Interviewer: The target is acylphosphatase from Roseibacillus: MIARQTIFEGRVQGVGFRYSCKELAKGYDLTGSVENLPDGTVRLILQGEAHEIDEYLQDLSEESALAHHIKGSLTTPVEVDENRIGFLILK

The starting minibinder is: SLRVLSDEQMERYLEFAEARVSKYSELLASGAANNPVVLKKADRLLDGALERFEKKVERSYGKLSEKNREIADKLIERLQKILEKIKEKLQ

Here is the predicted structure of the unmutated complex.
Amino acid sequence: MIARQTIFEGRVQGVGFRYSCKELAKGYDLTGSVENLPDGTVRLILQGEAHEIDEYLQDLSEESALAHHIKGSLTTPVEVDENRIGFLILK
Amino acid sequence: SLRVLSDEQMERYLEFAEARVSKYSELLASGAANNPVVLKKADRLLDGALERFEKKVERSYGKLSEKNREIADKLIERLQKILEKIKEKLQ
């Protein structure tokens, strides 16, 4: 059980990106959240086994209809939140 | 939306599939395999993961090396057998 944050840059707000993240998450054994940040980026939090997180991120970047909107991303470790349930859109 | 994967891209998905073989083989060998709630979740997640993996392999097959075709075919078979065992325990 680990948790990672990915910050996405690009044309990622106002294009259905957060809903795509939530729909994709349904196929994985993950919890987390996605939210628009005031600087125009999107914050994605994924919590689960490393291989589930890694496959999710690879599918999002290579298979998603919105993959071409992603100009850059940075993934960093974050603390596990033991109270996290499901996958939530926060904004 | 579904892309044909290069041989190198497929290798990453082979690694993810290998991780799932290990995870669910361990689950079946453990006391957790006697819990129907655990088995029902495993059935749903593994069935979805196998479907995603099979589709990637199917659409990419002609572009894969012979080595990676063999590995992919073997992993599909192993995952299918694990899923069958899970379904048997749920009966």

Designer: Nothing here is measured; the structures and binding effects are all computed predictions.

Interviewer: Binder L79, in helix 3, has no lasting target contact. Predicted binding after L79M: up, down, or flat?

Designer: Flat, so we keep the starting design. Methionine makes no lasting contact either, though binder R44 gains a hydrogen bond to the backbone of target K26. Exchanging hydrophobic residues away from the interface probably matters little.

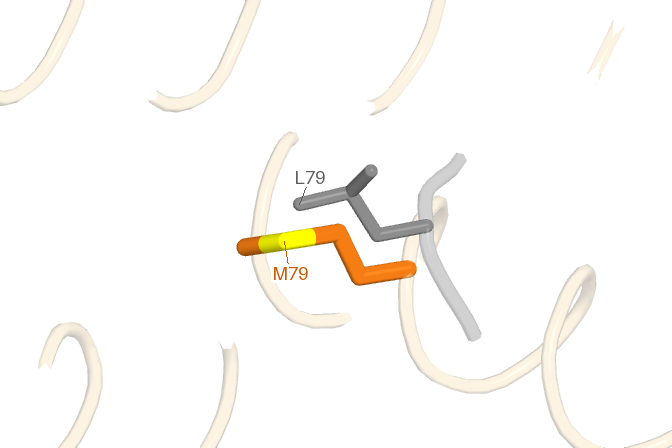
L79M, with the old side chain gray and the new one orange; target residues, blue in close-ups, are too distant to appear. Each close-up shows one of several predicted models, with close polar atoms joined by dashes; the description keeps to bonds found in a majority of the models.

Interviewer: Binder K41, in helix 2, forms a salt bridge with target D29. If we make K41E, do we lose predicted affinity?

Designer: No, we gain it, and this becomes the working design. E41 has no persistent contact, but binder K23 adds a salt bridge to target E52, and R44 bonds to the target's K26 backbone. Removing a competing lysine may let K23 settle better, though the contacts don't fully explain the gain.

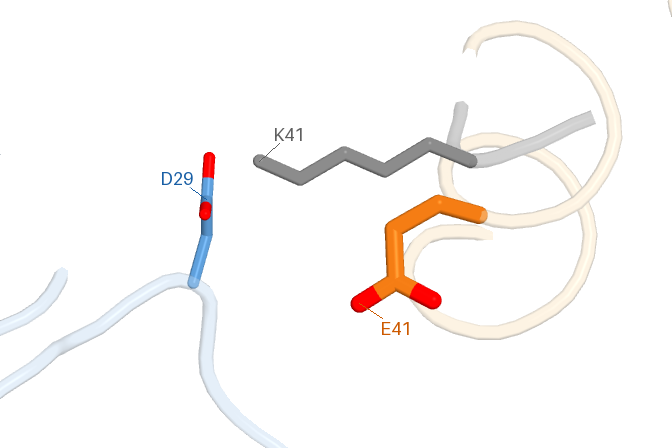
K41E beside target D29.

Interviewer: Binder F16, in helix 1, rests against target H51, D54 and E55, while K89, in helix 3, has no regular contact. Are F16Y and K89V together likely to strengthen binding?

Designer: Yes, likely, and both enter the working design. Y16 keeps the packing and hydrogen-bonds to target Q58. Binder R12 gains a salt bridge to target E62, and R20 meets target H51. The hydroxyl plausibly suits this polar patch, but although V89 stays off the interface, I can't separate the two substitutions.

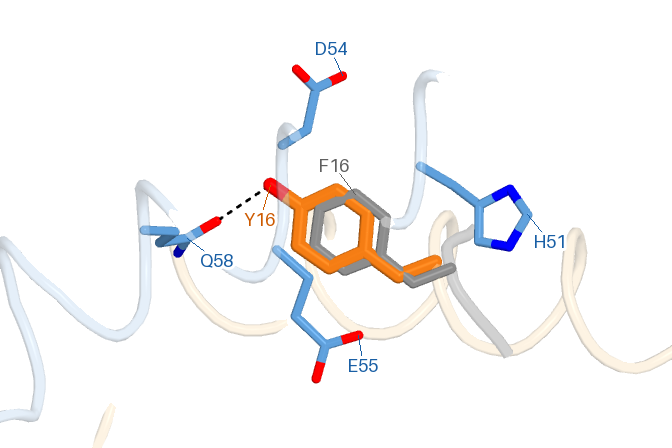
F16Y with target H51, D54, E55 and Q58.

Interviewer: Binder Y13 lies against target E55, Q58 and D59, hydrogen-bonding to D59. Binder L45 covers target Y28 and D29. Can you tell me whether Y13T with L45N improves affinity?

Designer: No, predicted affinity drops sharply. T13 only grazes target Q58, and N45 hydrogen-bonds to target D29 but leaves Y28. Binder R20, K23 and R44 also lose contacts. Stripping nonpolar cover from the target's tyrosine may be costly, but either substitution could be responsible.

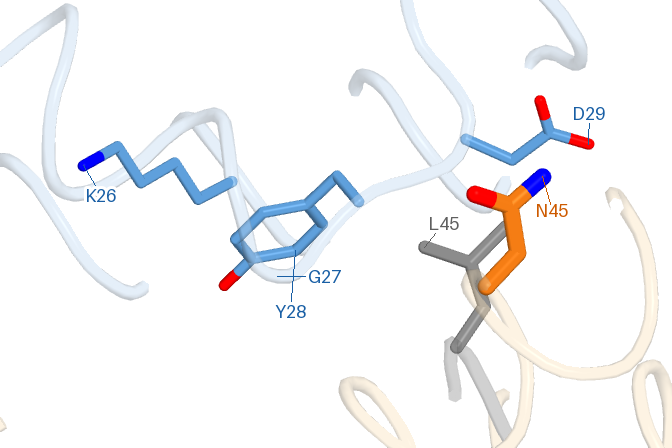
L45N with target K26, G27, Y28 and D29.

Interviewer: Binder Y16 has its packing and its bond to target Q58. R20, in the same helix, touches target H51 and pairs with E52 and E55. Do Y16F and R20Y make the binder stickier?

Designer: No, it is predicted to be less sticky. It adopts another pose, with F16 against target K71 and G72, and Y20 against L74. Earlier designs hold the original site with F16, so I suspect the loss of arginine's charge.

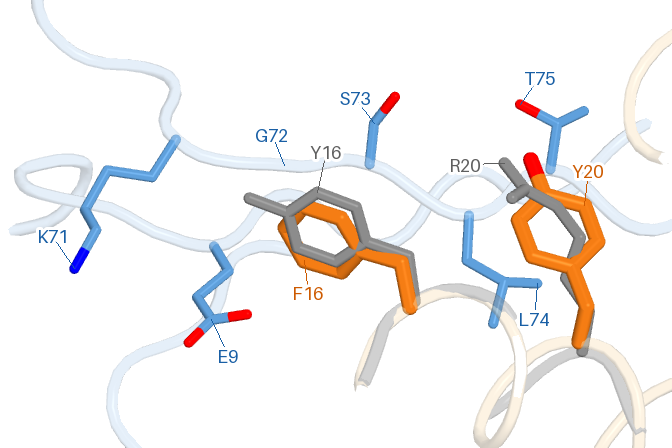
Y16F and R20Y near target K71, G72 and L74, with the old binder overlaid on the new pose.

Interviewer: Back to binder Y13, lying across target E55, Q58 and D59. Up, down, or flat after Y13N alone?

Designer: Flat in the prediction, so the working design stands. N13 hydrogen-bonds to target Q58, and binder K56 gains a salt bridge to target E55. Meanwhile, binder R12 lets go of target E62, and Y16 of Q58. These changes may cancel, and a large ring here appears dispensable.

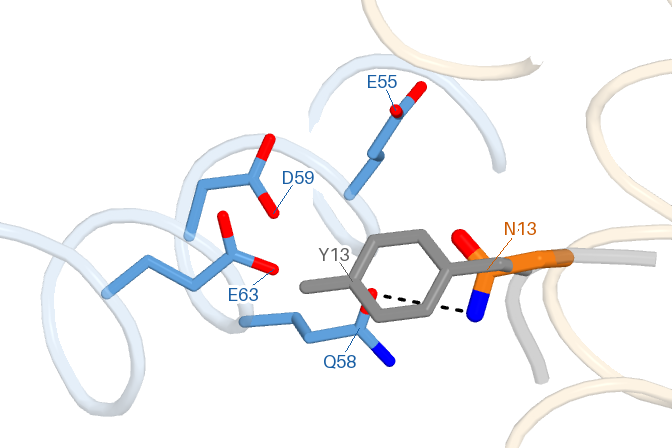
Y13N with target E55, Q58, D59 and E63.

Interviewer: Binder K23 pairs with target D29 and E52, and L45 sits against target Y28 and D29. If we make K23E and L45E, do we lose affinity?

Designer: Yes, predicted affinity falls steeply, and no reliable binding arrangement emerges. Both substitutions bring negative charge toward target D29, so repulsion is a reasonable explanation, although their shares are unknown.

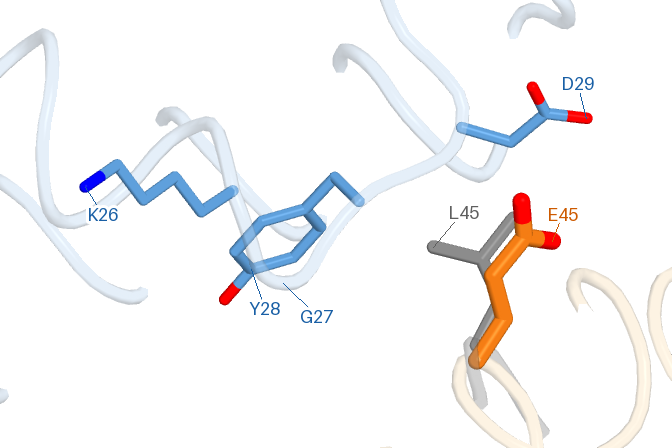
L45E overlaid on the earlier pose, with target K26, G27, Y28 and D29.

Interviewer: Binder Y13 offers its ring to target E55, Q58 and D59, and its hydroxyl to D59. Is Y13F likely to strengthen binding?

Designer: No, it probably weakens it greatly, and the binder can't be placed with confidence. Since asparagine is tolerated without bonding to target D59, that particular bond seems optional. More likely, this acidic patch disfavors a bulky ring with no polar group.

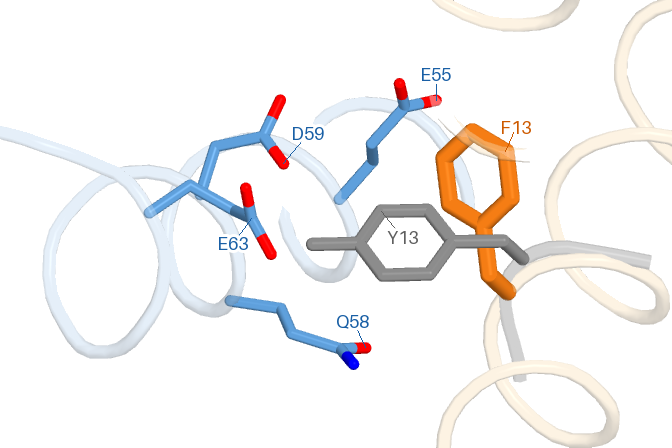
Y13F overlaid on the earlier pose, with target E55, Q58, D59 and E63.

Interviewer: Binder S1, at the chain's tip, has no stable contact. Does S1T improve affinity?

Designer: No, predicted affinity is steady, and we keep serine. The T1 backbone hydrogen-bonds to target S64, and binder K23 touches target E49. A bond from a presumably mobile terminus may be worth little.

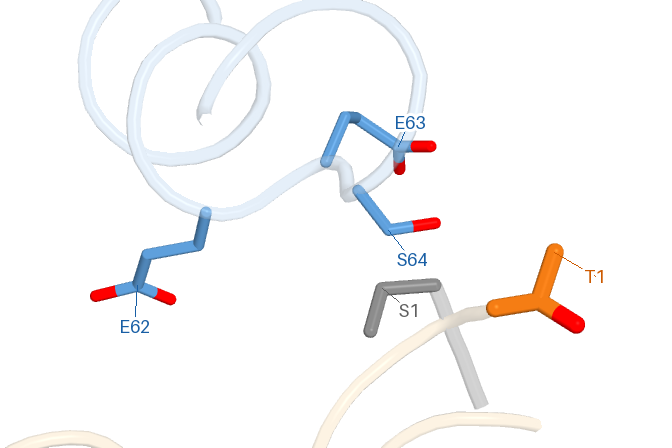
S1T with target E62, E63 and S64.

Interviewer: Binder Q9, in helix 1, hydrogen-bonds to target E62, while R20 engages target H51, E52 and E55. Do Q9P and R20K make it stickier?

Designer: No, far less sticky in the model, and the pose shifts. P9 makes no lasting contact, K20 keeps only target E52, and binder Y16 loses target D54 and Q58. Proline may distort the helix, and lysine may span two carboxylates less well than arginine. Either could account for the drop.

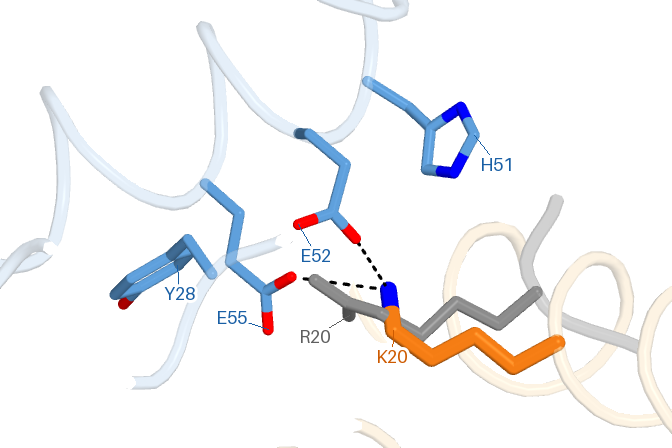
R20K with target Y28, H51, E52 and E55.

Interviewer: Binder R3, in the opening loop, currently has no steady partner. R52, in helix 2, hydrogen-bonds to the target's G27 backbone and Y28, lies against that ring, and pairs with E55 and D59. Up, down, or flat after R3W with R52N?

Designer: Far down in the prediction, with no convincing pose. Short, neutral asparagine is unlikely to replace that network, so I suspect R52N, though the tryptophan may contribute.

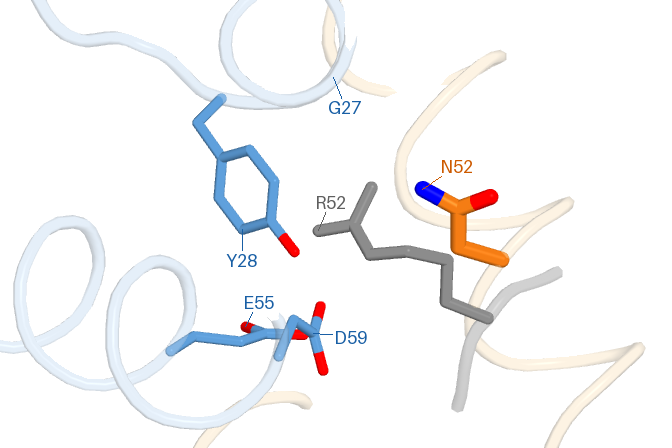
R52N with target G27, Y28, E55 and D59.

Interviewer: Binder K23 bridges target D29 and E52. K56, in helix 2, pairs with target D59 and touches E63. Would K23P with K56L cost us affinity?

Designer: Yes, predicted affinity falls a long way, and the model finds no dependable placement. Two positive charges facing acidic residues disappear, and proline may also disrupt helix 1.

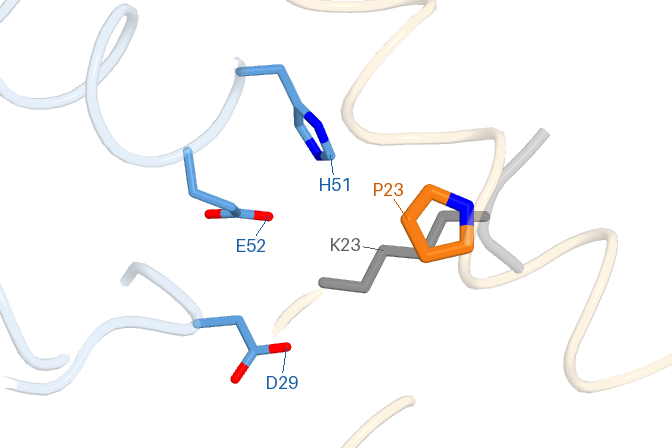
K23P overlaid on the earlier pose, with target D29, H51 and E52.

Interviewer: Binder R20 and K23 between them contact target D29, H51, E52 and E55. Are R20Y and K23Y likely to strengthen binding?

Designer: No, they probably weaken it severely, leaving the pose uncertain. Tyrosines can hydrogen-bond but cannot form salt bridges, which this acidic cluster appears to need.

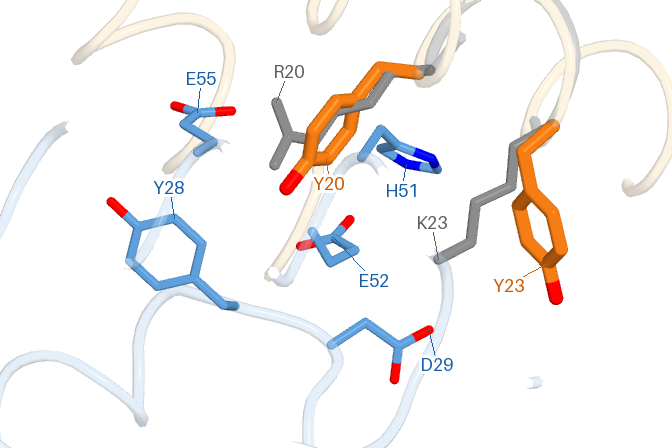
R20Y and K23Y overlaid on the earlier pose, with target Y28, D29, H51, E52 and E55.

Interviewer: Binder Y13 contacts target E55, Q58 and D59, while G48, in helix 2, has no consistent contact. Tell me whether Y13N with G48A improves affinity.

Designer: Yes, predicted affinity improves, and both join the working design. N13 again bonds to target Q58, and A48 nestles against target G27. Binder K56 gains target E55, while R12, Y16 and K23 each lose a polar contact. Y13N alone is neutral, which points to alanine, at least alongside N13. Its methyl probably fills a small gap and may steady the helix.

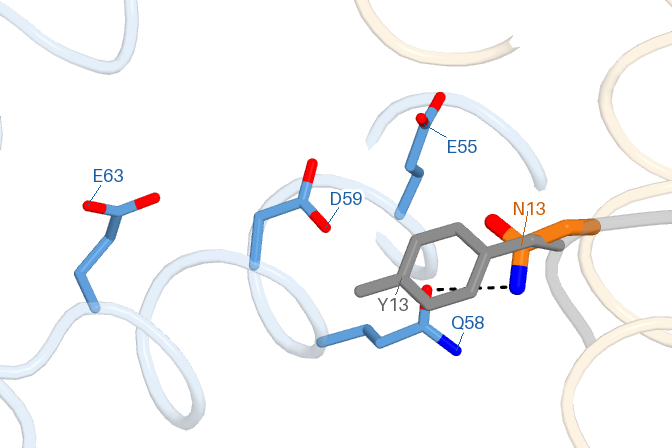
Y13N with target E55, Q58, D59 and E63.

Interviewer: Binder Y16 now rests on target H51, D54 and E55. Does Y16I make it stickier?

Designer: No, less sticky by prediction. I16 keeps target H51 and E55 but misses D54. Binder R12 picks up that aspartate, yet N13 loses target Q58 and R20 loses H51. A flat ring probably covers this surface better than a short, branched side chain.

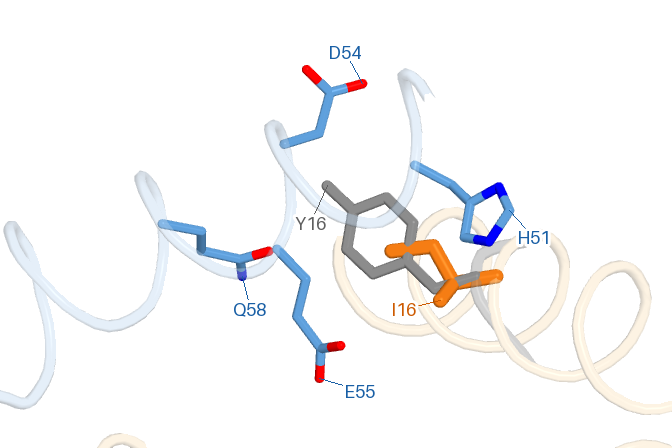
Y16I with target H51, D54, E55 and Q58.

Interviewer: Binder R20 still touches target H51 and pairs with E52 and E55. After R20I alone, up, down, or flat?

Designer: Far down, as modelled. The binder takes a different pose, with I20 against target L74. This single substitution supports the idea that arginine's salt bridges hold the binder at the original site.

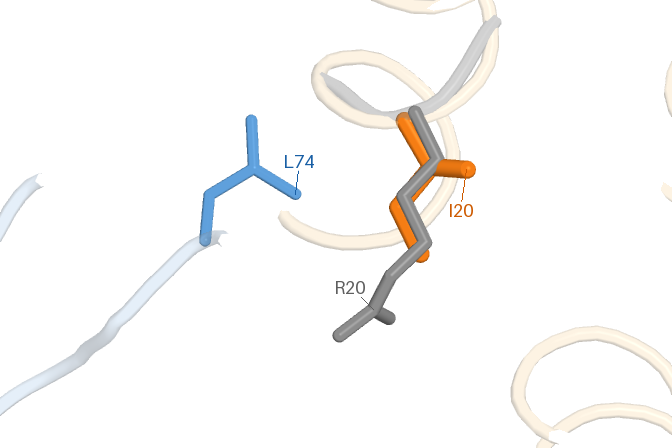
R20I near target L74, with the old binder overlaid on the new pose.

Interviewer: Which design comes out best overall?

Designer: The one carrying Y13N, F16Y, K41E, G48A and K89V. It has a confidently modelled interface and is predicted to bind far better than the start: SLRVLSDEQMERNLEYAEARVSKYSELLASGAANNPVVLKEADRLLDAALERFEKKVERSYGKLSEKNREIADKLIERLQKILEKIKEVLQ

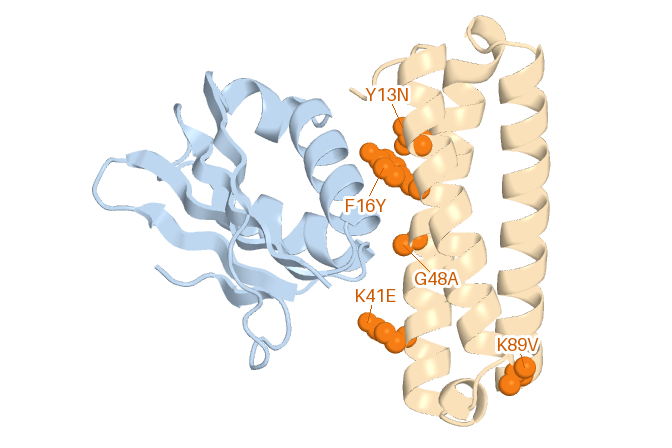
The final complex, with the target pale blue, the binder pale orange and the substituted side chains as orange spheres.

Interviewer: What does this target want from a binder?

Designer: The predictions favor positive charge from helices 1 and 2 facing its acidic surface. The clearest case is binder R20, pairing with target E52 and E55. Binder K23 meets target D29, while R52 and K56 meet E55 and D59, though those three are only changed in paired substitutions. Not every salt bridge is needed, as K41E shows.

They also favor an aromatic ring at binder position 16 over target H51, D54 and E55, leucine at 45 against target Y28, and alanine at 48 against target G27. Position 13 accepts asparagine or tyrosine, both able to hydrogen-bond. Avoid phenylalanine there, isoleucine at 16 and replacing R20. On the less direct evidence of paired substitutions, also avoid acidic residues at 23 and 45, and prolines within helix 1.